The target was DNA polymerase subunit beta from Alphaproteobacteria, possibly a single domain of it, and the binder was an antibody Fv. The site joined a helix near the target's N-terminus to a later helix end and the loop that follows it. All structures and outcomes here were computed, so the effects on binding, however plausible, remain unmeasured predictions.

Target sequence: MIDERNIQQIGTLLAEAIGPSRIILFGSFARGDAREESDLDLLVVEPAVENRVREITRLQQLLRPLRIPVDLLVCSVAEMEERRTYSSGAIYWALQEGRIIHDSLG

Starting heavy and light chains: VH: QVQLVQSGAEVKKPGASVKLSCKASGFTSLDYAISWVRQAPGQGLEWMGEINMKYLIANYAQKFQGRVTITADTSTSTAYMELSSLRSEDTAVYYCARVLWEPNEFVPGELIFYIDSWGQGTLVTVSS VL: DIQMTQSPSSLSASVGDKVTITCHASQGISNNLAWYQQKPGKAPKPLIYAASSLQSGVPSRFSGGGSGADYTLTISSLQPEDFATYYCQQGHDLPVTFGQGTKVEIK

This is the structural model for those sequences.
Amino acid sequence: MIDERNIQQIGTLLAEAIGPSRIILFGSFARGDAREESDLDLLVVEPAVENRVREITRLQQLLRPLRIPVDLLVCSVAEMEERRTYSSGAIYWALQEGRIIHDSLG
Amino acid sequence: QVQLVQSGAEVKKPGASVKLSCKASGFTSLDYAISWVRQAPGQGLEWMGEINMKYLIANYAQKFQGRVTITADTSTSTAYMELSSLRSEDTAVYYCARVLWEPNEFVPGELIFYIDSWGQGTLVTVSS
Amino acid sequence: DIQMTQSPSSLSASVGDKVTITCHASQGISNNLAWYQQKPGKAPKPLIYAASSLQSGVPSRFSGGGSGADYTLTISSLQPEDFATYYCQQGHDLPVTFGQGTKVEIK
Repeated sequence: MIDERNIQQIGTLLAEAIGPSRIILFGSFARGDAREESDLDLLVVEPAVENRVREITRLQQLLRPLRIPVDLLVCSVAEMEERRTYSSGAIYWALQEGRIIHDSLG
Repeated sequence: QVQLVQSGAEVKKPGASVKLSCKASGFTSLDYAISWVRQAPGQGLEWMGEINMKYLIANYAQKFQGRVTITADTSTSTAYMELSSLRSEDTAVYYCARVLWEPNEFVPGELIFYIDSWGQGTLVTVSS
Repeated sequence: DIQMTQSPSSLSASVGDKVTITCHASQGISNNLAWYQQKPGKAPKPLIYAASSLQSGVPSRFSGGGSGADYTLTISSLQPEDFATYYCQQGHDLPVTFGQGTKVEIK
């Protein structure tokens, strides 16, 4: 099972590929009830996102050689601000339950 | 030529730990992983875990979680495997192996992982 | 975990025979399948990766096939140096798992 050091390293790797970003761990690893088969759930917040599906694909490709099961969500800063107070979808719950593992949004 | 050279044979008592080394040479990049695979006498091959040499992220087989630690020193291209709380059933030859990957031509977005080189093996004997 | 089952567990054959070894995975592995040859006292030697791609320096009498969950290793004309145990291995999911091995002996 992935430990906290590996989680922080993944956050750093993603941040290097993105630039200014906030990376939020959520789900079972954030709650502390992860099991061996649990996916690592990460929300990536970027200043702007031109194509969410393409960005998720790009970041997933970066992580594939590490052989760690990761579920990624990606949103813009604008979408983060809107969803913090109004939505009940996956991004909303990631913002409510998650913890920040990297923050370089200026 | 790619070579993986392992440390020498070890004799240990139950309850001790062993730390094995695997030095890679003939490589010009860190875009590979080192797996550790053991083979008990007369038995098949058993994967223990691996470490990505570029990012130093390790993955472990559940059976060994808590007893095995895999590390690496990128400046010397050397991977290490430490197995603690040794028992007689840990008597085996321990191999390191270089793992590479390529895009899966038939399944977009997936990778093919494969071993292209094995170390010579290190015999670890655990006896009272 | 993905279980890998080889068949047969052992076989006896004569020099010149065609030998076929099968490997069954407990789920589809998308051609993420490798074959190794191991002689007594020696490390495994890579033969095939990606189900059918020959590793460097491997004689053309070795070939691999299959897809999904079912794969084969074929030796078209067995040579004296081919006495060994052969292992399949999936790289699709962690943990990496190997078949139990097939021992090829001379008749």

Numbering runs sequentially along each chain. At the start, CDR-H2 lay against target N6, Q9, L13 and L66, while CDR-H3 covered R64 and P65. Target R67 formed a salt bridge with heavy-chain E50 and also met CDR-L3. Each design mutated the parent sequence, meaning the best one so far.

## Design 1

Heavy-chain N59, hydrogen-bonded to the target L66 backbone, became R. Heavy-chain F113, against target P65 and R67, became H, and light-chain L94, also against R67, became S. The design ranked lower. R59 kept the hydrogen bond but brought positive charge near R67, while H113 bonded to the P65 backbone and S94 to target E36. These polar contacts may not have repaid the lost hydrophobic packing.

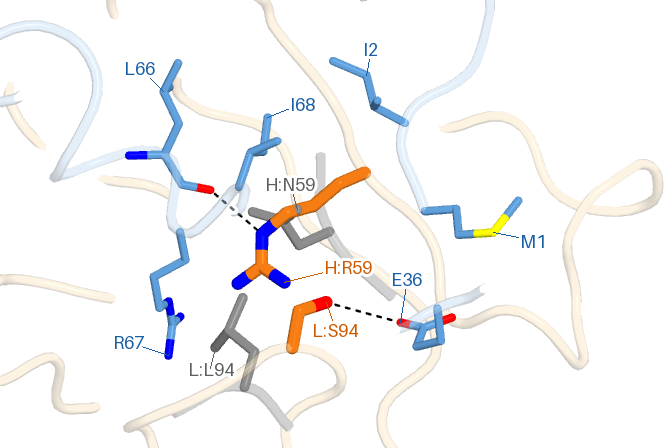
Heavy-chain N to R at position 59 and light-chain L to S at position 94 near target E36, L66 and R67, with old side chains gray, new ones orange and target residues blue. The close-ups each come from a single predicted structure, whose polar contacts are dashed; some don't hold up in repeat predictions, and the text doesn't count them.

## Design 2

The heavy-chain mutations were I to Y at position 57 and L to W at position 111. I57 had touched target N6, Q9 and L66, and L111 had touched R64 and P65. The pair was computed to be strongly unfavorable. Y57 reached I68 but left Q9, W111 traded P65 for Q61, and heavy-chain A58 lost its backbone hydrogen bond to N6. Either larger side chain may have fitted poorly.

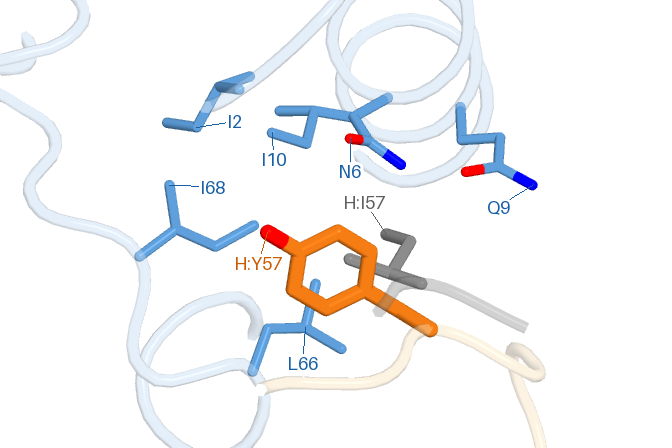
Heavy-chain I to Y at position 57, with target N6, Q9, L66 and I68.

## Design 3

Heavy-chain I57, lying on target N6, Q9 and L66, became F, and heavy-chain W101, on P65, became Y. This design ranked higher and became the parent sequence. F57 kept the old contacts and added I10 and I68, Y101 stayed on P65, and the heavy-chain L56 backbone gained a hydrogen bond to Q9. The phenyl ring probably filled the hydrophobic patch between the target's two segments better, though Y101 may have contributed.

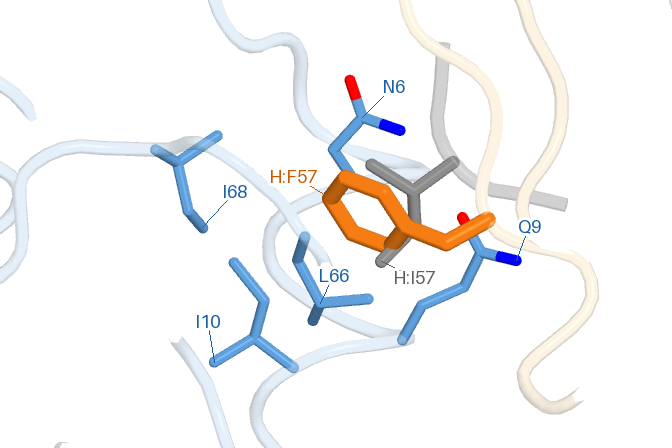
Heavy-chain I to F at position 57, with target N6, Q9, I10, L66 and I68.

## Design 4

Both heavy-chain residues flanking target P65 changed: L to F at position 111, which also touched R64, and F to R at position 113, which also touched R67. The result ranked far lower, with no reliable binding arrangement. Placing arginine beside target R67 plausibly swapped packing for repulsion.

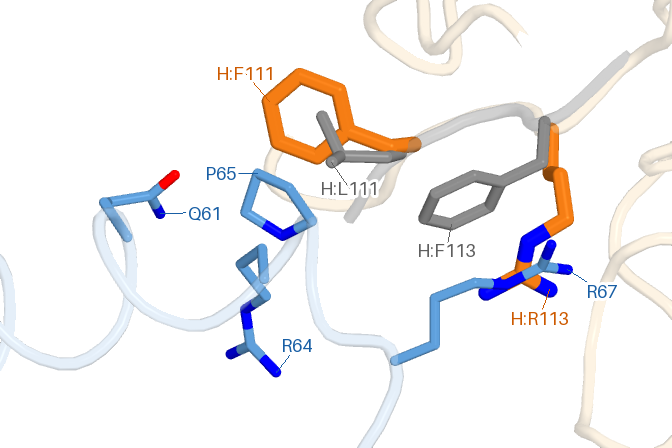
Heavy-chain L to F at position 111 and F to R at position 113, laid onto the parent's pose near target R64, P65 and R67.

## Design 5

Heavy-chain F57, in the hydrophobic patch, and N59, bonded to the target L66 backbone, both became S. Heavy-chain F113 became Y and light-chain L94 became E; both had rested on target R67. The combination was computed to be highly unfavorable, and its placement was uncertain. Serine was probably too small for the patch, although no single mutation could be blamed.

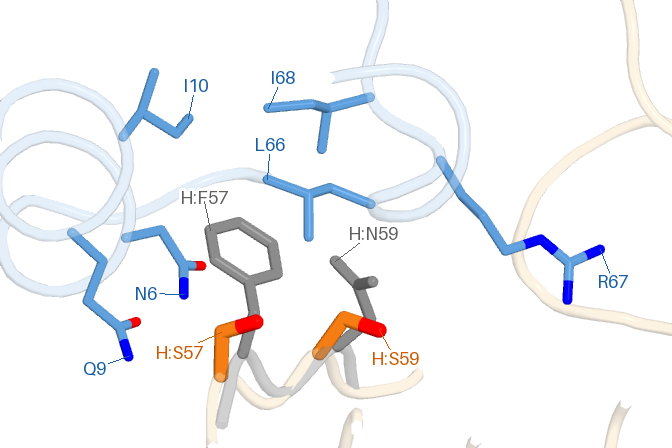
Heavy-chain F to S at position 57 and N to S at position 59, laid onto the parent's pose near target I10, L66 and I68.

## Design 6

Light-chain L94, packed against target R67, became N. Two residues without stable target contact also changed: heavy-chain K to A at position 54 and light-chain L to G at position 33. The design ranked much lower. The antibody shifted, N94 only grazed R64 and R67, and heavy-chain Y55 and N59 lost contact with L66. Reduced packing on R67 could explain this, as could glycine loosening the light chain.

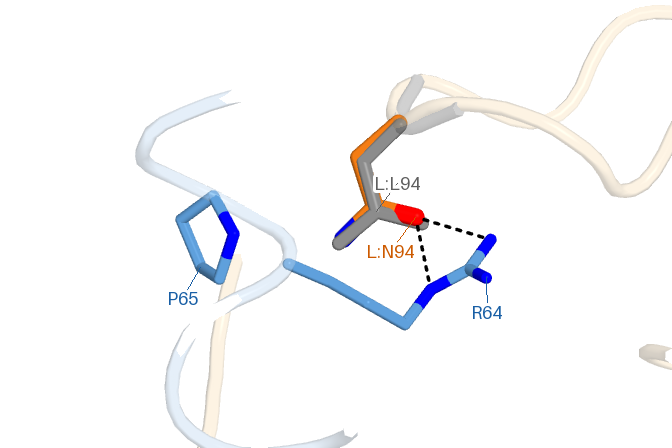
Light-chain L to N at position 94 near target R64 and P65, with the old binder laid onto the new pose.

## Design 7

Heavy-chain Y55, on target L13 and L66, became E, and heavy-chain F57, in the adjoining patch, became T. Light-chain H92, which only brushed target R67, became E. These mutations were computed to be very unfavorable, leaving no dependable model of the complex. Removing both rings likely left the target's hydrophobic surface poorly covered.

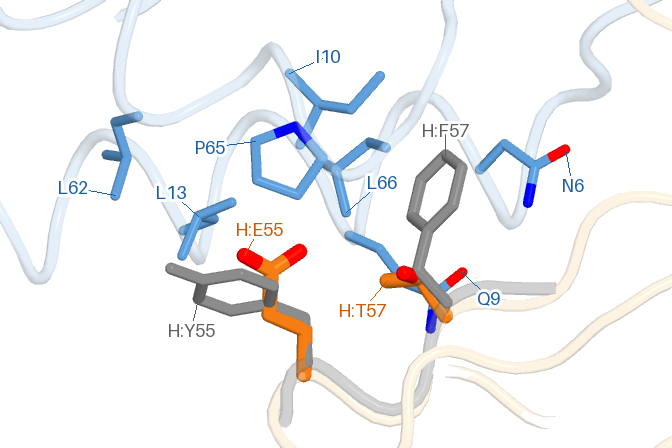
Heavy-chain Y to E at position 55 and F to T at position 57, laid onto the parent's pose near target I10, L13 and L66.

## Design 8

The mutations were heavy-chain F to L at position 113, which had packed on target P65 and R67, and light-chain V to A at position 96, which had grazed R67. The design ranked far lower and could not be placed with confidence. Hydrophobicity alone may not suffice here, since a flat ring suits both proline and arginine, but the light-chain mutation may also have mattered.

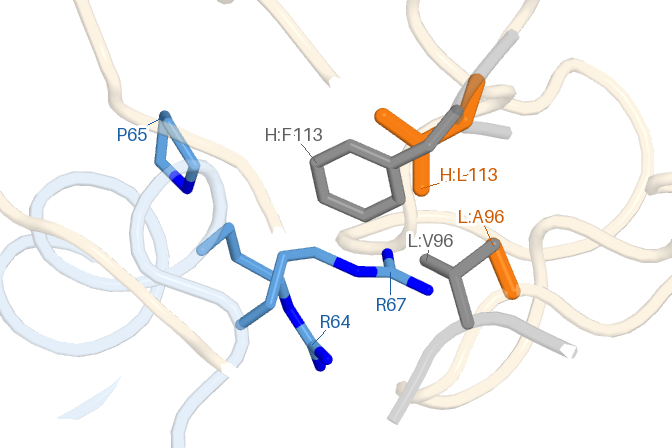
Heavy-chain F to L at position 113 and light-chain V to A at position 96, with target R64, P65 and R67.

## Design 9

Heavy-chain F57, spanning target I10, L66 and I68, became G, and heavy-chain V99, in light contact with R67, became P. The change was computed to be strongly unfavorable, with no settled pose. Glycine offered the patch no side chain, and proline may have distorted the base of CDR-H3.

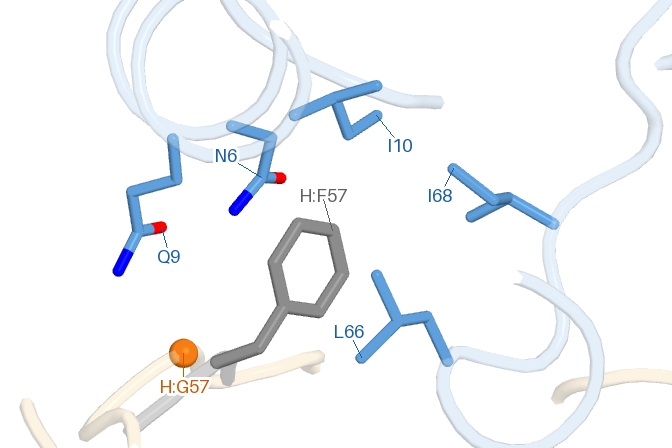
Heavy-chain F to G at position 57, laid onto the parent's pose near target I10, L66 and I68.

## Design 10

Heavy-chain F57, in the patch, became Y, and heavy-chain L111, on target R64 and P65, became T. This pair ranked far below the parent sequence. Y57 kept N6 and I68 and reached I2, but lost Q9, I10 and L66, while T111 scarcely met R64. The hydroxyl may have displaced the ring, though both tyrosine designs also lost L111's packing on P65.

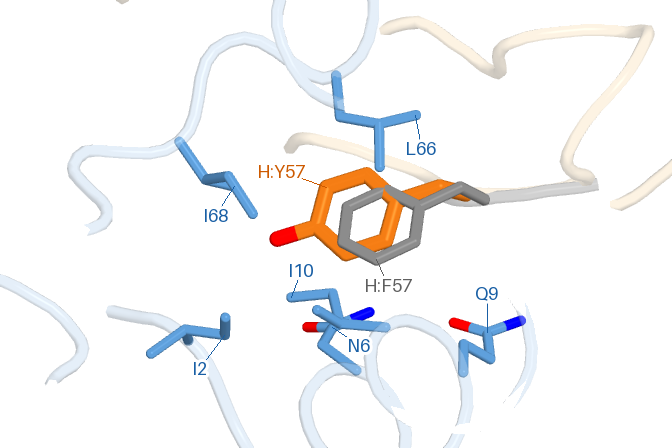
Heavy-chain F to Y at position 57, with target I2, N6, I10, L66 and I68.

## Design 11

In the heavy chain, E50, the salt-bridge partner of target R67, became F, and N59, bonded to the L66 backbone, became W. Y101 and F113, both on target P65, became R and S respectively. The set was computed to be highly unfavorable, and no trustworthy complex emerged. It probably stripped away both charge pairing and aromatic packing.

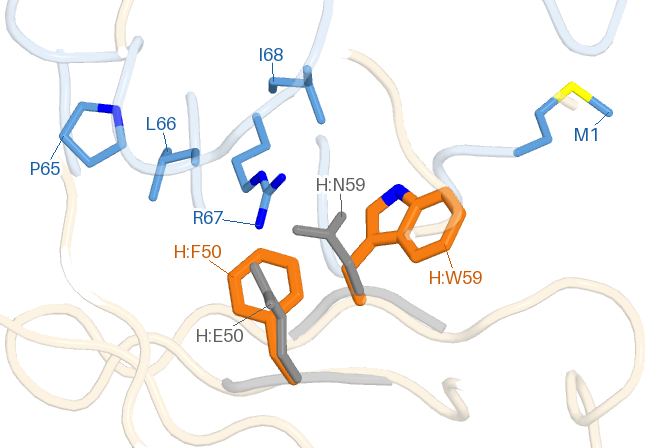
Heavy-chain E to F at position 50 and N to W at position 59, laid onto the parent's pose near target L66, R67 and I68.

## Design 12

Heavy-chain L56, whose backbone bonded to target Q9, became V. Heavy-chain N59, bonded to the L66 backbone, became R, and Y101, on P65, became L. The design ranked about level, so the parent sequence stayed. V56 and L101 preserved their contacts, and R59 bonded to the R67 backbone. These positions seemed tolerant, suggesting that R59 alone did not explain design 1.

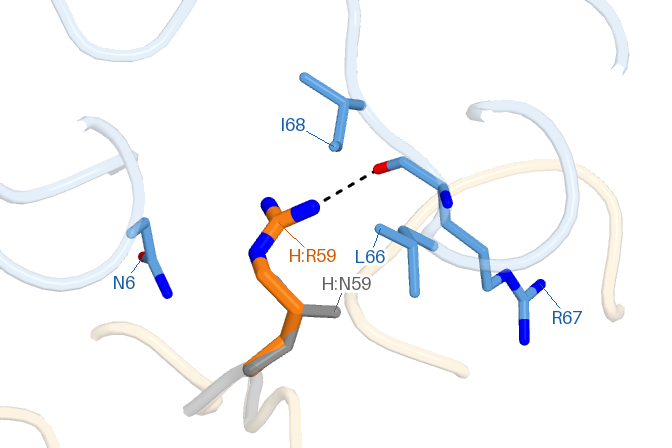
Heavy-chain N to R at position 59, with target L66, R67 and I68.

## Design 13

Heavy-chain N52, against target L66, became H, and N59, bonded to that residue's backbone, became V. Heavy-chain F to L at position 106 and light-chain S to N at position 30 altered residues lacking steady target contact. Together they were computed to be favorable and were carried forward. H52 packed on P65, while V59 only skimmed L66 and I68. The hydrogen bond appeared dispensable, and the new ring against proline may have helped.

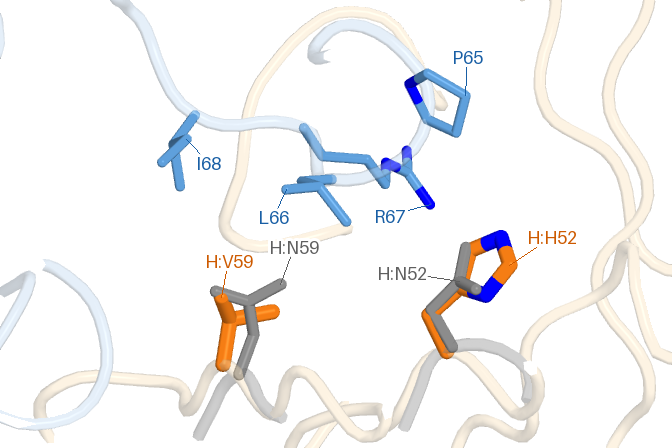
Heavy-chain N to H at position 52 and N to V at position 59, with target P65, L66 and I68.

## Design 14

Heavy-chain G109, whose backbone bonded to target R64, became M, and F113, on P65 and R67, became V. The design ranked much lower. M109 kept the hydrogen bond and V113 still touched R67, but both V113 and heavy-chain L111 lost P65. Uncovering the proline was a likely cost, though replacing glycine could also have strained the loop.

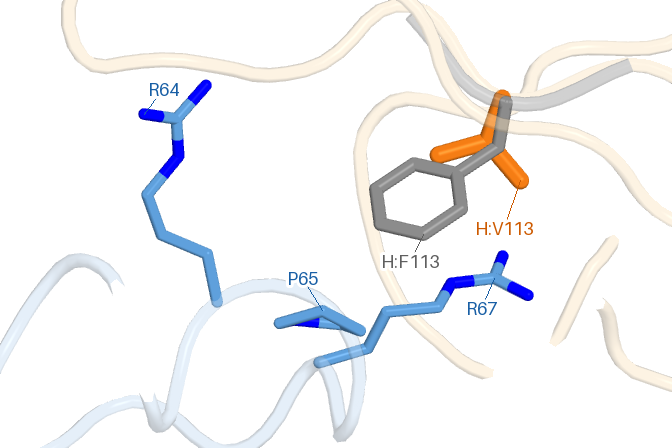
Heavy-chain F to V at position 113, with target R64, P65 and R67.

## Design 15

Heavy-chain L56, bonded through its backbone to target Q9, became S. The light chain received H to Y at position 92 and D to S at position 93, neither then in steady target contact. The design ranked higher and became the parent sequence. S56 kept the hydrogen bond and the light-chain residues gained no stable contacts, so the contacts did not explain the improvement.

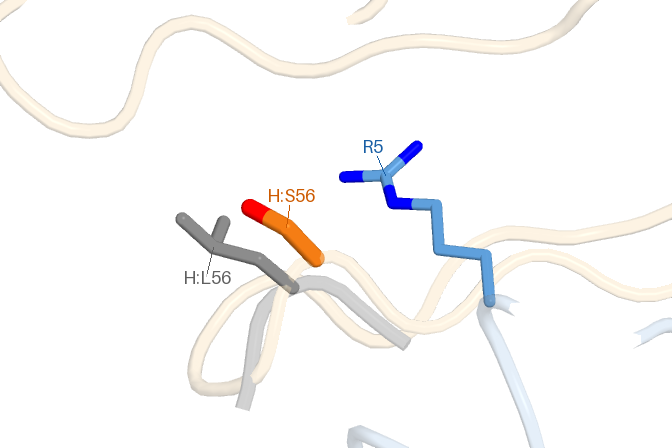
Heavy-chain L to S at position 56, with target R5.

## Overall result

Design 15, which included the mutations of designs 3 and 13, was the best. It ranked far higher than the start, with a confidently predicted interface.

Final heavy and light chains: VH: QVQLVQSGAEVKKPGASVKLSCKASGFTSLDYAISWVRQAPGQGLEWMGEIHMKYSFAVYAQKFQGRVTITADTSTSTAYMELSSLRSEDTAVYYCARVLYEPNELVPGELIFYIDSWGQGTLVTVSS VL: DIQMTQSPSSLSASVGDKVTITCHASQGINNNLAWYQQKPGKAPKPLIYAASSLQSGVPSRFSGGGSGADYTLTISSLQPEDFATYYCQQGYSLPVTFGQGTKVEIK

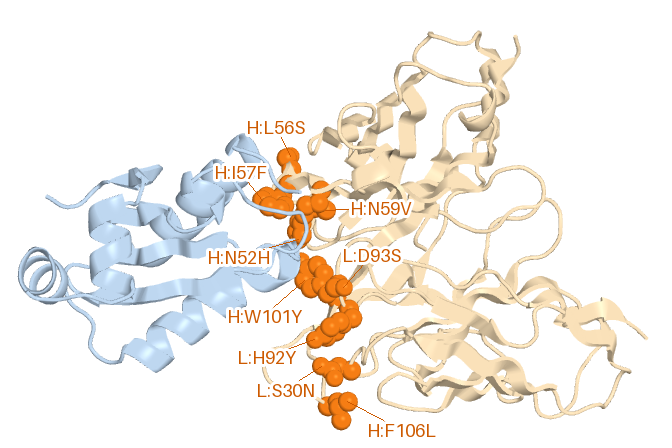
The final complex, with the target pale blue, the binder pale orange and side chains differing from the start as orange spheres.

The predictions favored hydrophobic cover on two neighboring surfaces. Target I10, L66 and I68 suited phenylalanine at heavy-chain 57, with Y55 alongside on L13 and L66. Target P65 suited a cluster of heavy-chain H52, Y101, L111 and F113. Target R67 was held by the negative charge of heavy-chain E50, packing from F113 and light-chain L94, and the light-chain G91 backbone. Heavy-chain 56, 59 and 101 accepted more varied side chains.

The predictions argued against small side chains or tyrosine at heavy-chain 57, and against replacing heavy-chain L111 or F113 or putting a polar residue at light-chain 94. Because mutations always came in groups, these preferences remained inferences from recurring patterns.